# A nanobody against bacterial phosphoribosyl-ATP pyrophosphatase

The surface this nanobody covered on bacterial phosphoribosyl-ATP pyrophosphatase was mostly helical, with a short loop alongside. It mixed tyrosines with lysines and acidic side chains. All structures and outcomes here were computed, and none was measured experimentally.

Target sequence: MLVEPKGPACHTGSYSCFSSADAGFKESEPDPDRYAILTELQNVIAQREKEMPKDAYTTYLFEKGVDKILKKVGEEAGEVIIAAKNRDPEELKWESADLLYHLLVLLQEQKLPFDEVLSVLKERHSK

Starting nanobody: QVQLAESGGGLVQPGGSLRLSCSASGGELFDYNTGWYRQAPGKQRELVASIVDPILGITNYADSVKGRFTISRDNVEKRVYLEMNNLKPEDTAVYYCNAWTKHTNYWGQGTQVTVSS

Predicted structure:
């Protein structure tokens, strides 16, 4: 199902929207575990690799194997590129989520913990 | 090209049950949003049930079938199903399997369901 085409989500009249990084204030306290969804997805993906429930998309991916998972990563990356080129933030949001999901599936298939990827990013940032 | 094939239609008495099945050749159903539409004589084709967002598998139902029909998918059998319970004469129609993405849209040939005493 295609995401409904819409104008910008933020309507400011003559001023630009604030990003979270630009605001310098918080409307309410952010969820301190706002990235916990990544851990939850890792756990769900791992459990589904173990259990292989017949109705789950994850089962389909693991049964098809690494070539299918790689194809999905490439396809979703392509959709992210297209959405960004079209300046479509709603589509970009959805396709970025799909890309991240398939990347986590790939890491699970390869037995590479997501923390290893985070460690590389953390190391680069601190240099 | 993806081709869809429906099966499981037939004649059934009111209150009865049927299970429709959809399979694909030339592609994989789990890559697609999938759904069942129906068309009664003289009526427009209408959505009955769907599974959208293949990752999440979000199901939707027409109000007229909620609680009676169940859409599901099965990666072992490579099929999408519509379980139809407590069938009523107004459920009589040709039922079509539909598979789609942002860029593609495929239909089966349809299977007749007739609910009559």
């Amino acid at each position: 199902m295609l995401v409904e085409p819409k104008g910008p989500a933020c309507h400011t009249g003559s001023y630009s929207c604030f990003s979270s990084a630009d605001a310098g204030f918080k409307e309410s306290e952010p969820d301190p575990d706002r990235y916990a969804i990544l851990t939850e997805l890792q756990n769900v993906i791992a459990q589904r690799e173990k259990e292989m429930p017949k109705d789950a998309y994850t089962t389909y991916l693991f049964e098809k194997g690494v070539d299918k998972i790689l194809k999905k990563v490439g396809e979703e990356a392509g959709e992210v590129i297209i959405a960004a080129k079209n300046r479509d933030p709603e589509e970009l949001k959805w396709e970025s989520a799909d890309l991240l999901y398939h990347l986590l599936v790939l890491l699970q298939e390869q037995k590479l913990p997501f923390d290893e990827v985070l460690s590389v990013l953390k190391e680069r940032h601190s240099k | 090209q993806v081709q869809l094939a429906e099966s499981g239609g037939g004649l059934v008495q009111p209150g009865g049950s049927l299970r429709l099945s959809c399979s694909a050749s030339g592609g994989e159903l789990f890559d697609y949003n999938t759904g069942w539409y129906r068309q009664a004589p003289g009526k427009q084709r209408e959505l009955v049930a769907s599974i959208v967002d293949p990752i999440l598998g979000i199901t939707n139902y027409a109000d007229s079938v909620k609680g009676r029909f169940t859409i599901s998918r099965d990666n072992v059998e490579k099929r999408v199903y519509l379980e139809m319970n407590n069938l009523k004469p107004e459920d009589t129609a040709v039922y079509y399997c539909n598979a789609w993405t942002k860029h593609t849209n495929y239909w089966g040939q349809g299977t007749q369901v007739t609910v009559s005493s």

Residues are numbered sequentially along each chain, not by an antibody scheme. Each trial mutated the parent sequence, the best binder so far, and was compared with it.

## Trial 1: Positions 33 and 100

The mutations were N to L at position 33 in CDR1 and W to F at position 100 in CDR3. Neither original residue touched the target consistently.

Computed binding went down, and no reliable pose emerged. These residues may support the binder's own loops, but the contacts did not explain the loss.

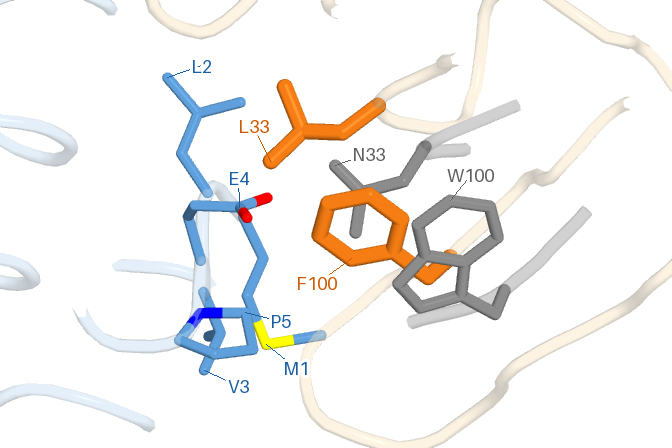
N33L and W100F with target M1 to P5, showing old side chains in gray, new ones in orange and target residues in blue. In every panel, a dashed line is a polar contact in that particular model; the description keeps to bonds found in a majority of the models.

## Trial 2: Position 55

In CDR2, the mutation was I to S at position 55. The isoleucine had rested against target Y57, D98, Y101 and H102.

Computed binding went down. Serine kept the tyrosines but lost D98 and H102, suggesting that a small polar group filled this largely aromatic site less well.

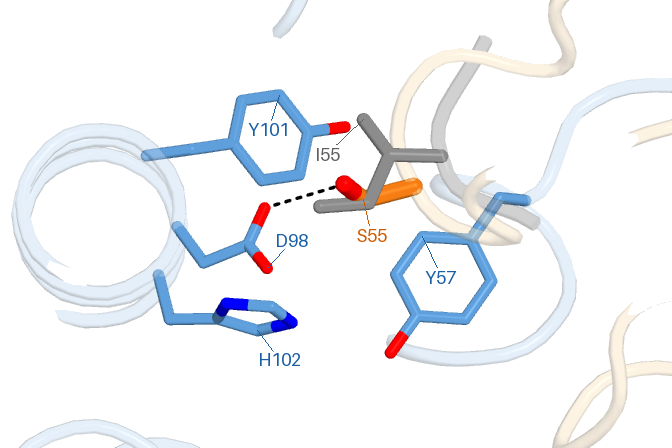
I55S with target Y57, D98, Y101 and H102.

## Trial 3: Positions 31 and 54

This trial combined D to I at position 31 in CDR1 with P to W at position 54 in CDR2. The aspartate had packed against and hydrogen-bonded to target Y60, and formed a salt bridge with target K68. The proline lay against target Y57.

Computed binding went down sharply, leaving the pose uncertain. Isoleucine cannot replace those polar bonds, and tryptophan may have crowded the site. Either could have been responsible.

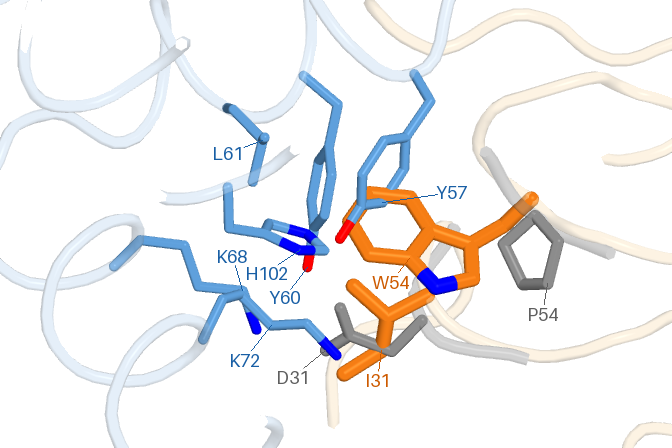
D31I and P54W laid onto the parent's pose, with target Y57, Y60 and K68.

## Trial 4: Position 55

Here the mutation was I to F at position 55, replacing the branched side chain that met target Y57, D98, Y101 and H102.

Computed binding went down, with no dependable placement of the binder. Since serine had also fared worse, the site probably needed a particular size and shape as well as hydrophobicity.

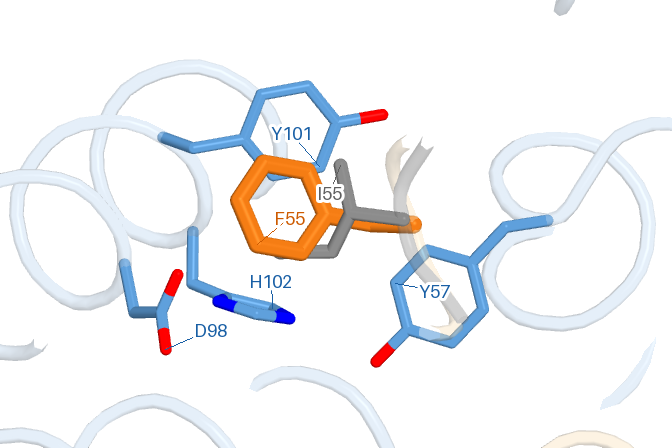
I55F with target Y57, D98, Y101 and H102.

## Trial 5: Positions 33 and 103

N to M at position 33 came with H to L at position 103 in CDR3. The asparagine had no lasting target contact, while the histidine only grazed target E79.

Computed binding went down, and the pose was unresolved. Both mutations replaced polar groups with greasy ones, but such sparse contacts offered no clear cause.

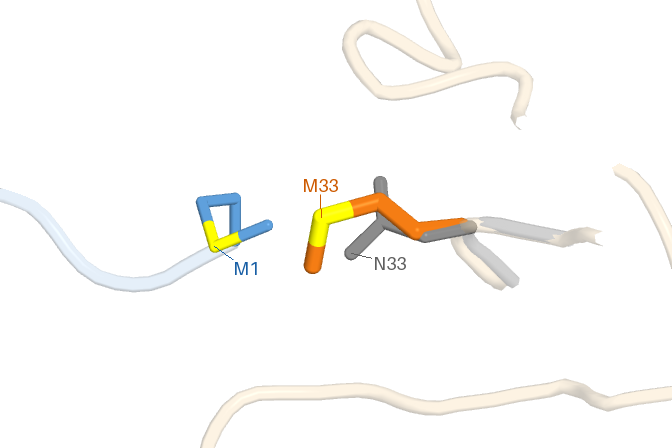
N33M laid onto the parent's pose, with target M1.

## Trial 6: Positions 28 and 31

Two CDR1 acids traded lengths: E to D at position 28 and D to E at position 31. E28 had packed against target Y60 and K64, pairing with the lysine's charge. D31 engaged target Y60 and K68.

Computed binding went up, and this became the parent sequence. In a shifted pose, D28 kept only Y60, while E31 retained the old contacts and added a salt bridge to target K72. Binder F30 gained target A56, and binder P54 left target Y57. The longer acid's reach may have helped, though neither mutation was tested alone.

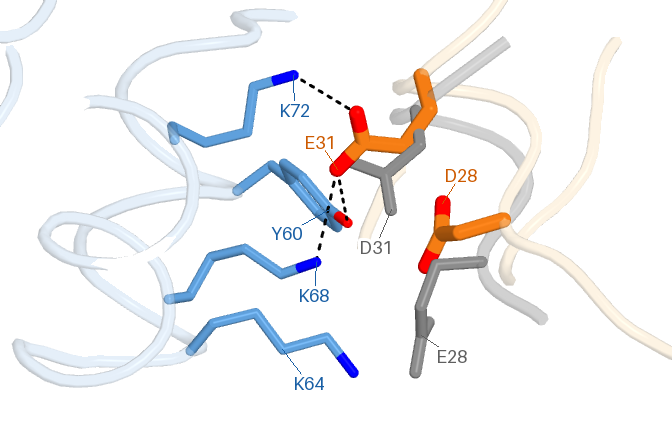
E28D and D31E with target Y60, K64, K68 and K72.

## Trial 7: Positions 30 and 31

F to P at position 30 was paired with E to D at position 31. The phenylalanine had covered target D55, A56, Y57 and Y60. The glutamate contacted target Y60, K68 and K72.

Computed binding went up, and both mutations were carried forward. P30 touched only Y60, and D31 gave up K72, so that bridge was apparently dispensable.

The pose shifted again. Binder P54 regained target Y57, and framework N75 and V76 picked up the target's A56 backbone and K54, respectively. Framework links to target D55, Y60 and E63 were lost. Proline restricts backbone motion and may have held CDR1 in a useful shape.

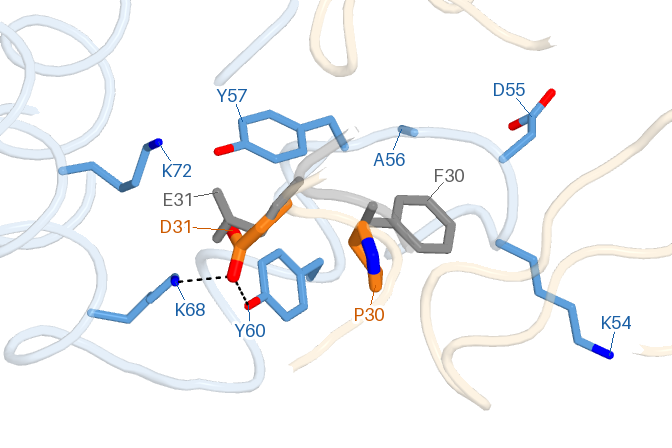
F30P and E31D with target D55, A56, Y57, Y60, K68 and K72.

## Trial 8: Positions 30 and 31

The mutations were P to W at position 30 and D to N at position 31. Both parent residues met target Y60, and the aspartate also paired with target K68.

Computed binding went down a long way, without a trustworthy pose. Asparagine resembles aspartate but lacks its charge, while tryptophan adds bulk and removes proline's constraint. Either might have mattered.

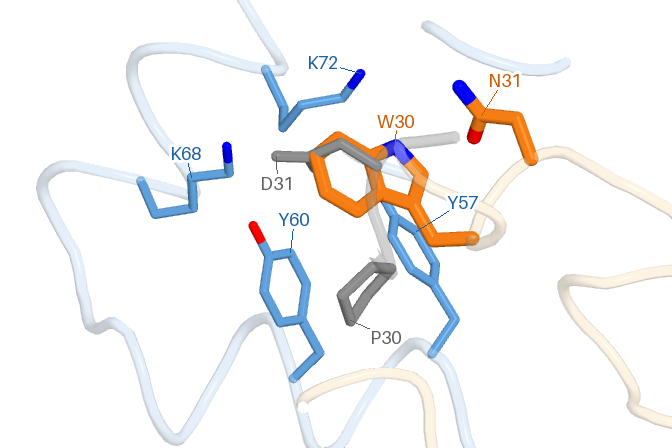
P30W and D31N with target Y57, Y60, K68 and K72.

## Trial 9: Positions 28 and 100

D to M at position 28 accompanied W to L at position 100. In this parent, D28 packed against and hydrogen-bonded to target Y60 and bridged to target K64. W100 merely brushed target V3.

Computed binding went down steeply, and the binder could not be placed with confidence. Losing the acid was a plausible cause, although replacing the tryptophan may also have contributed.

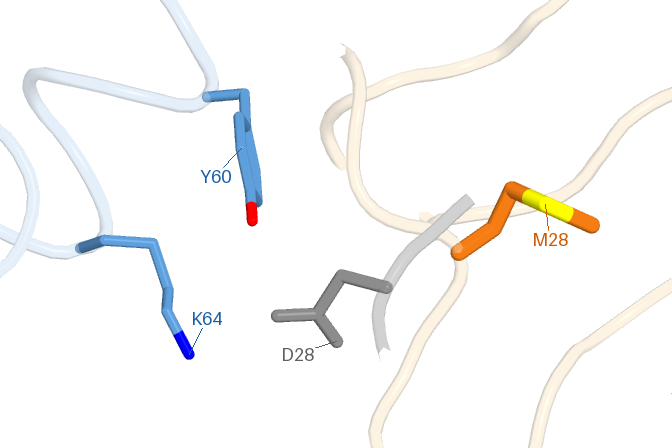
D28M laid onto the parent's pose, with target Y60 and K64.

## Trial 10: Positions 31 and 55

This variant carried D to T at position 31 and I to L at position 55. The aspartate had engaged target Y60 and K68, and the isoleucine lay against target Y57 and Y101.

Computed binding went down sharply. Leucine kept both tyrosines, but threonine retained only packing against Y60, making its lost polar bonds the likelier cause. As the pose shifted, binder D28 picked up K68 and binder H103 lost a hydrogen bond to target E79.

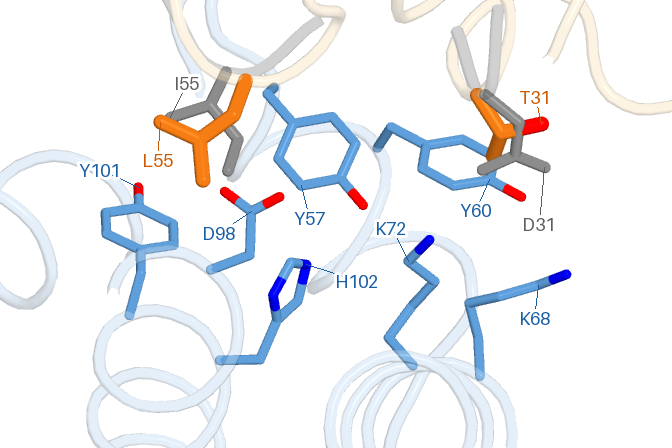
D31T and I55L with target Y57, Y60, K68 and Y101.

## Trial 11: Positions 53 and 54

In CDR2, D to W at position 53 joined P to S at position 54. The aspartate had only skimmed target W94, and the proline rested against target Y57.

Computed binding held roughly level, so the parent sequence stayed. In a shifted pose, W53 packed against W94 and hydrogen-bonded to target D98, while S54 kept Y57. Losing proline's rigidity may have offset the added contacts.

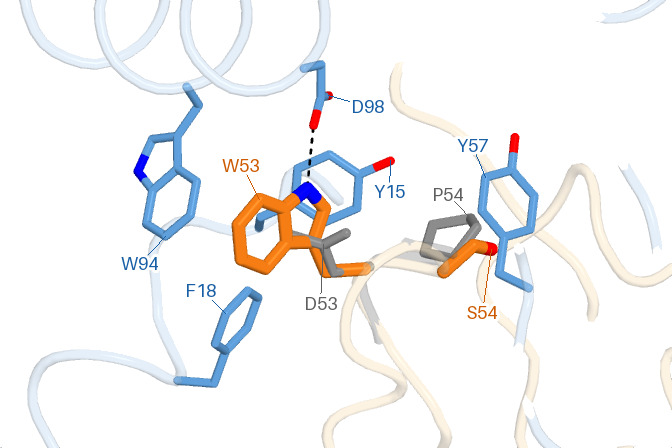
D53W and P54S with target Y57, W94 and D98, the old binder laid onto the new pose.

## Trial 12: Positions 31 and 104

D to Y at position 31 came with T to N at position 104 in CDR3. The aspartate had contacted target Y60 and K68, whereas the threonine had no regular partner.

Computed binding went down by a wide margin. Y31 left both partners to pack against and hydrogen-bond with target K72, and N104 stayed unengaged. The K72 contact was probably a poor substitute for the acid's bonds.

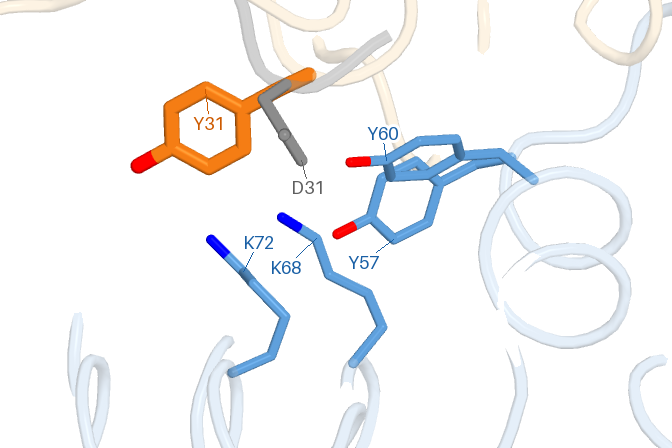
D31Y with target Y57, Y60, K68 and K72.

## Trial 13: Position 28

The single mutation was D to W at position 28, where the acid had linked target Y60 and K64.

Computed binding went down heavily, with no credible pose. This loss belonged to position 28 alone, probably through the missing charge, the added bulk or both.

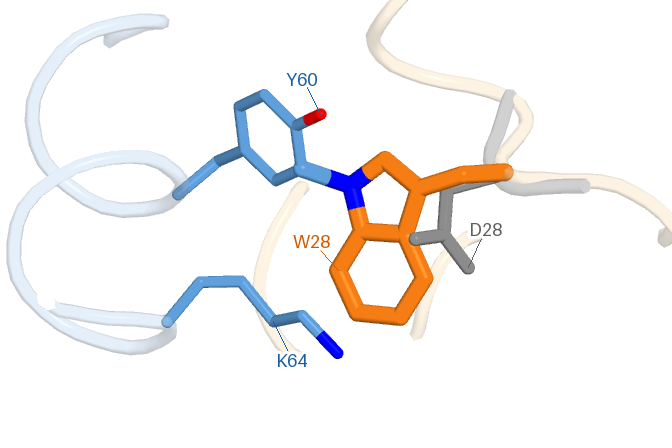
D28W with target Y60 and K64.

## Trial 14: Positions 30 and 31

P to I at position 30 was combined with D to G at position 31. Both original residues touched target Y60, with the aspartate also reaching target K68.

Computed binding went down steeply, and the pose was undetermined. Exchanging proline and introducing flexible glycine could have loosened CDR1, besides removing a salt bridge.

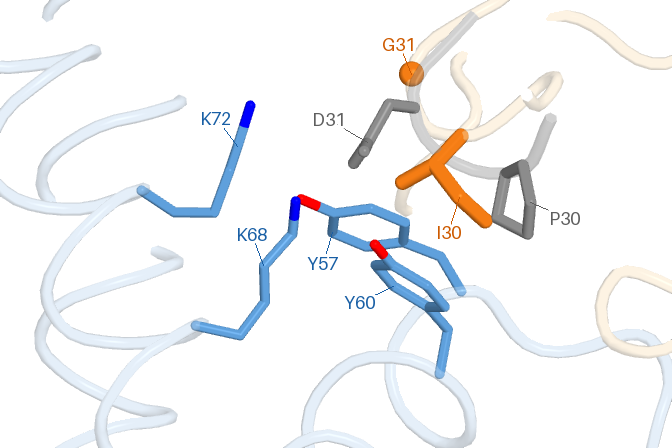
P30I and D31G with target Y57, Y60, K68 and K72.

## Trial 15: Position 31

D to G at position 31 was made alone, replacing the partner of target Y60 and K68.

Computed binding went down, though less than in trial 14. Glycine made only glancing contact with target Y57 and Y60. The result supported a role for the acid and suggested that replacing P30 had done additional harm.

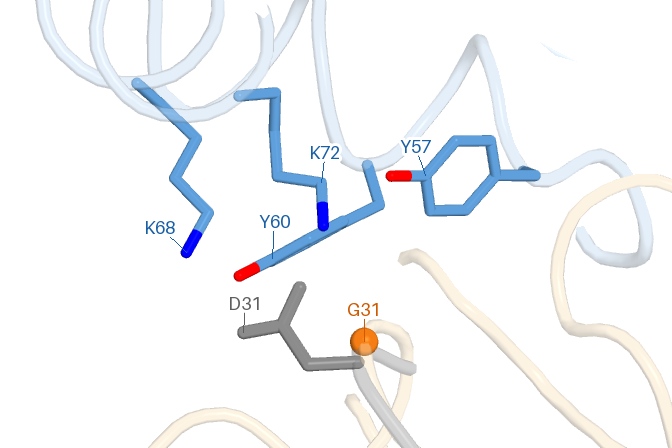
D31G with target Y57, Y60, K68 and K72.

## Trial 16: Positions 56 and 104

The mutations were L to R at position 56 in CDR2 and T to E at position 104. Neither parent residue had a persistent target contact.

Computed binding went up, giving a new parent sequence. R56 just grazed target W94, and E104 found no steady partner. Binder R73 regained a hydrogen bond to the target's D55 backbone, but it had also done so in trials 10, 12 and 15. The contacts left the gain unexplained.

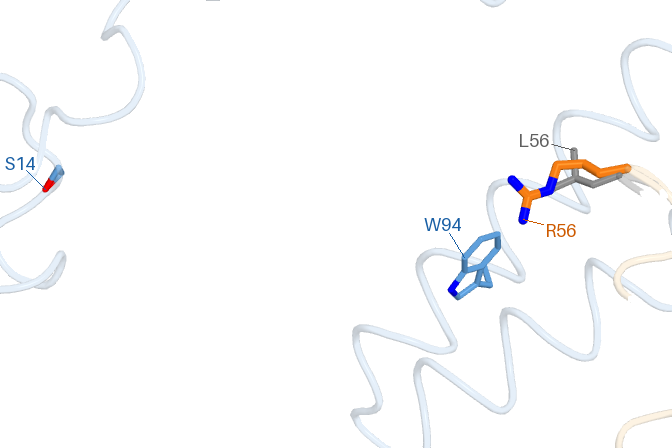
L56R with target S14 and W94.

## Trial 17: Positions 28 and 30

D to Q at position 28 was paired with P to W at position 30. Both old residues met target Y60, and the aspartate bridged to target K64.

Computed binding went down sharply, and no convincing pose remained. Glutamine can hydrogen-bond but cannot form a salt bridge, and tryptophan may have disturbed the loop. Their effects could not be separated.

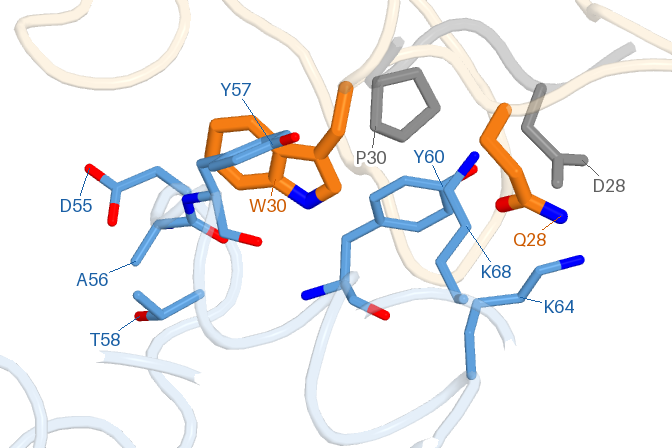
D28Q and P30W laid onto the parent's pose, with target Y57, Y60 and K64.

## Trial 18: Position 56

The mutation was R to S at position 56, replacing an arginine that lightly touched target W94.

Computed binding went up, and serine was kept. It made no stable target contact, so any benefit was probably indirect, perhaps from a small polar residue suiting the loop.

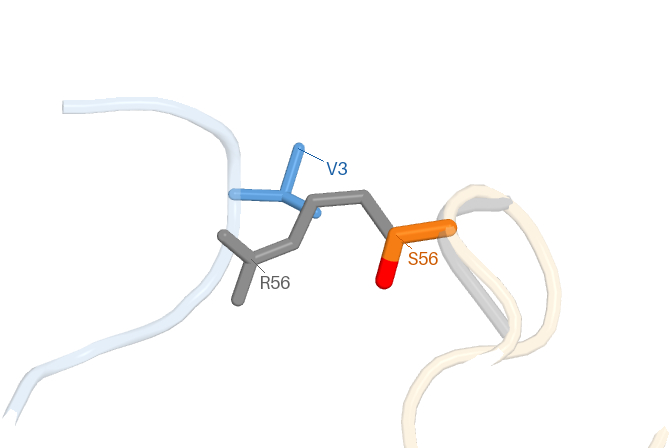
R56S with target V3, the old binder laid onto the new pose.

## What the predictions favor

The best design came from trial 18. It carried D28, P30, S56 and E104, and its computed binding was far above the start, with a confidently predicted interface.

Final nanobody: QVQLAESGGGLVQPGGSLRLSCSASGGDLPDYNTGWYRQAPGKQRELVASIVDPISGITNYADSVKGRFTISRDNVEKRVYLEMNNLKPEDTAVYYCNAWTKHENYWGQGTQVTVSS

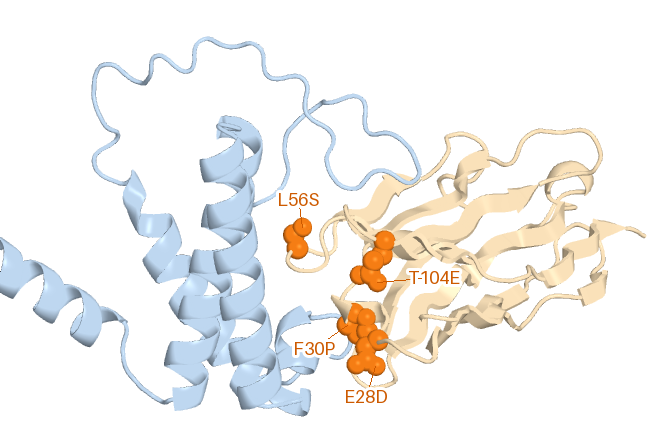
The final complex, with the target pale blue, the binder pale orange and side chains differing from the start as orange spheres.

The predictions favor acids at binder positions 28 and 31, hydrogen-bonding to target Y60 and pairing with target K64 and K68, respectively. Between them, they favor a compact proline at position 30. In CDR2, they favor isoleucine at position 55 against target Y57, D98, Y101 and H102, and a small polar residue at position 56.

Binder K102 supplied a positive charge for target E79, E91 and E95, and framework residues 73 to 76 held the target's K54 to A56 loop. These positions were never mutated, so their importance rests on the modelled contacts alone.

The predictions argue against neutral replacements for either CDR1 acid, against serine or phenylalanine at position 55 and, less certainly, against bulky residues at position 30. On this surface, they favor well-placed charges and a close fit over added bulk.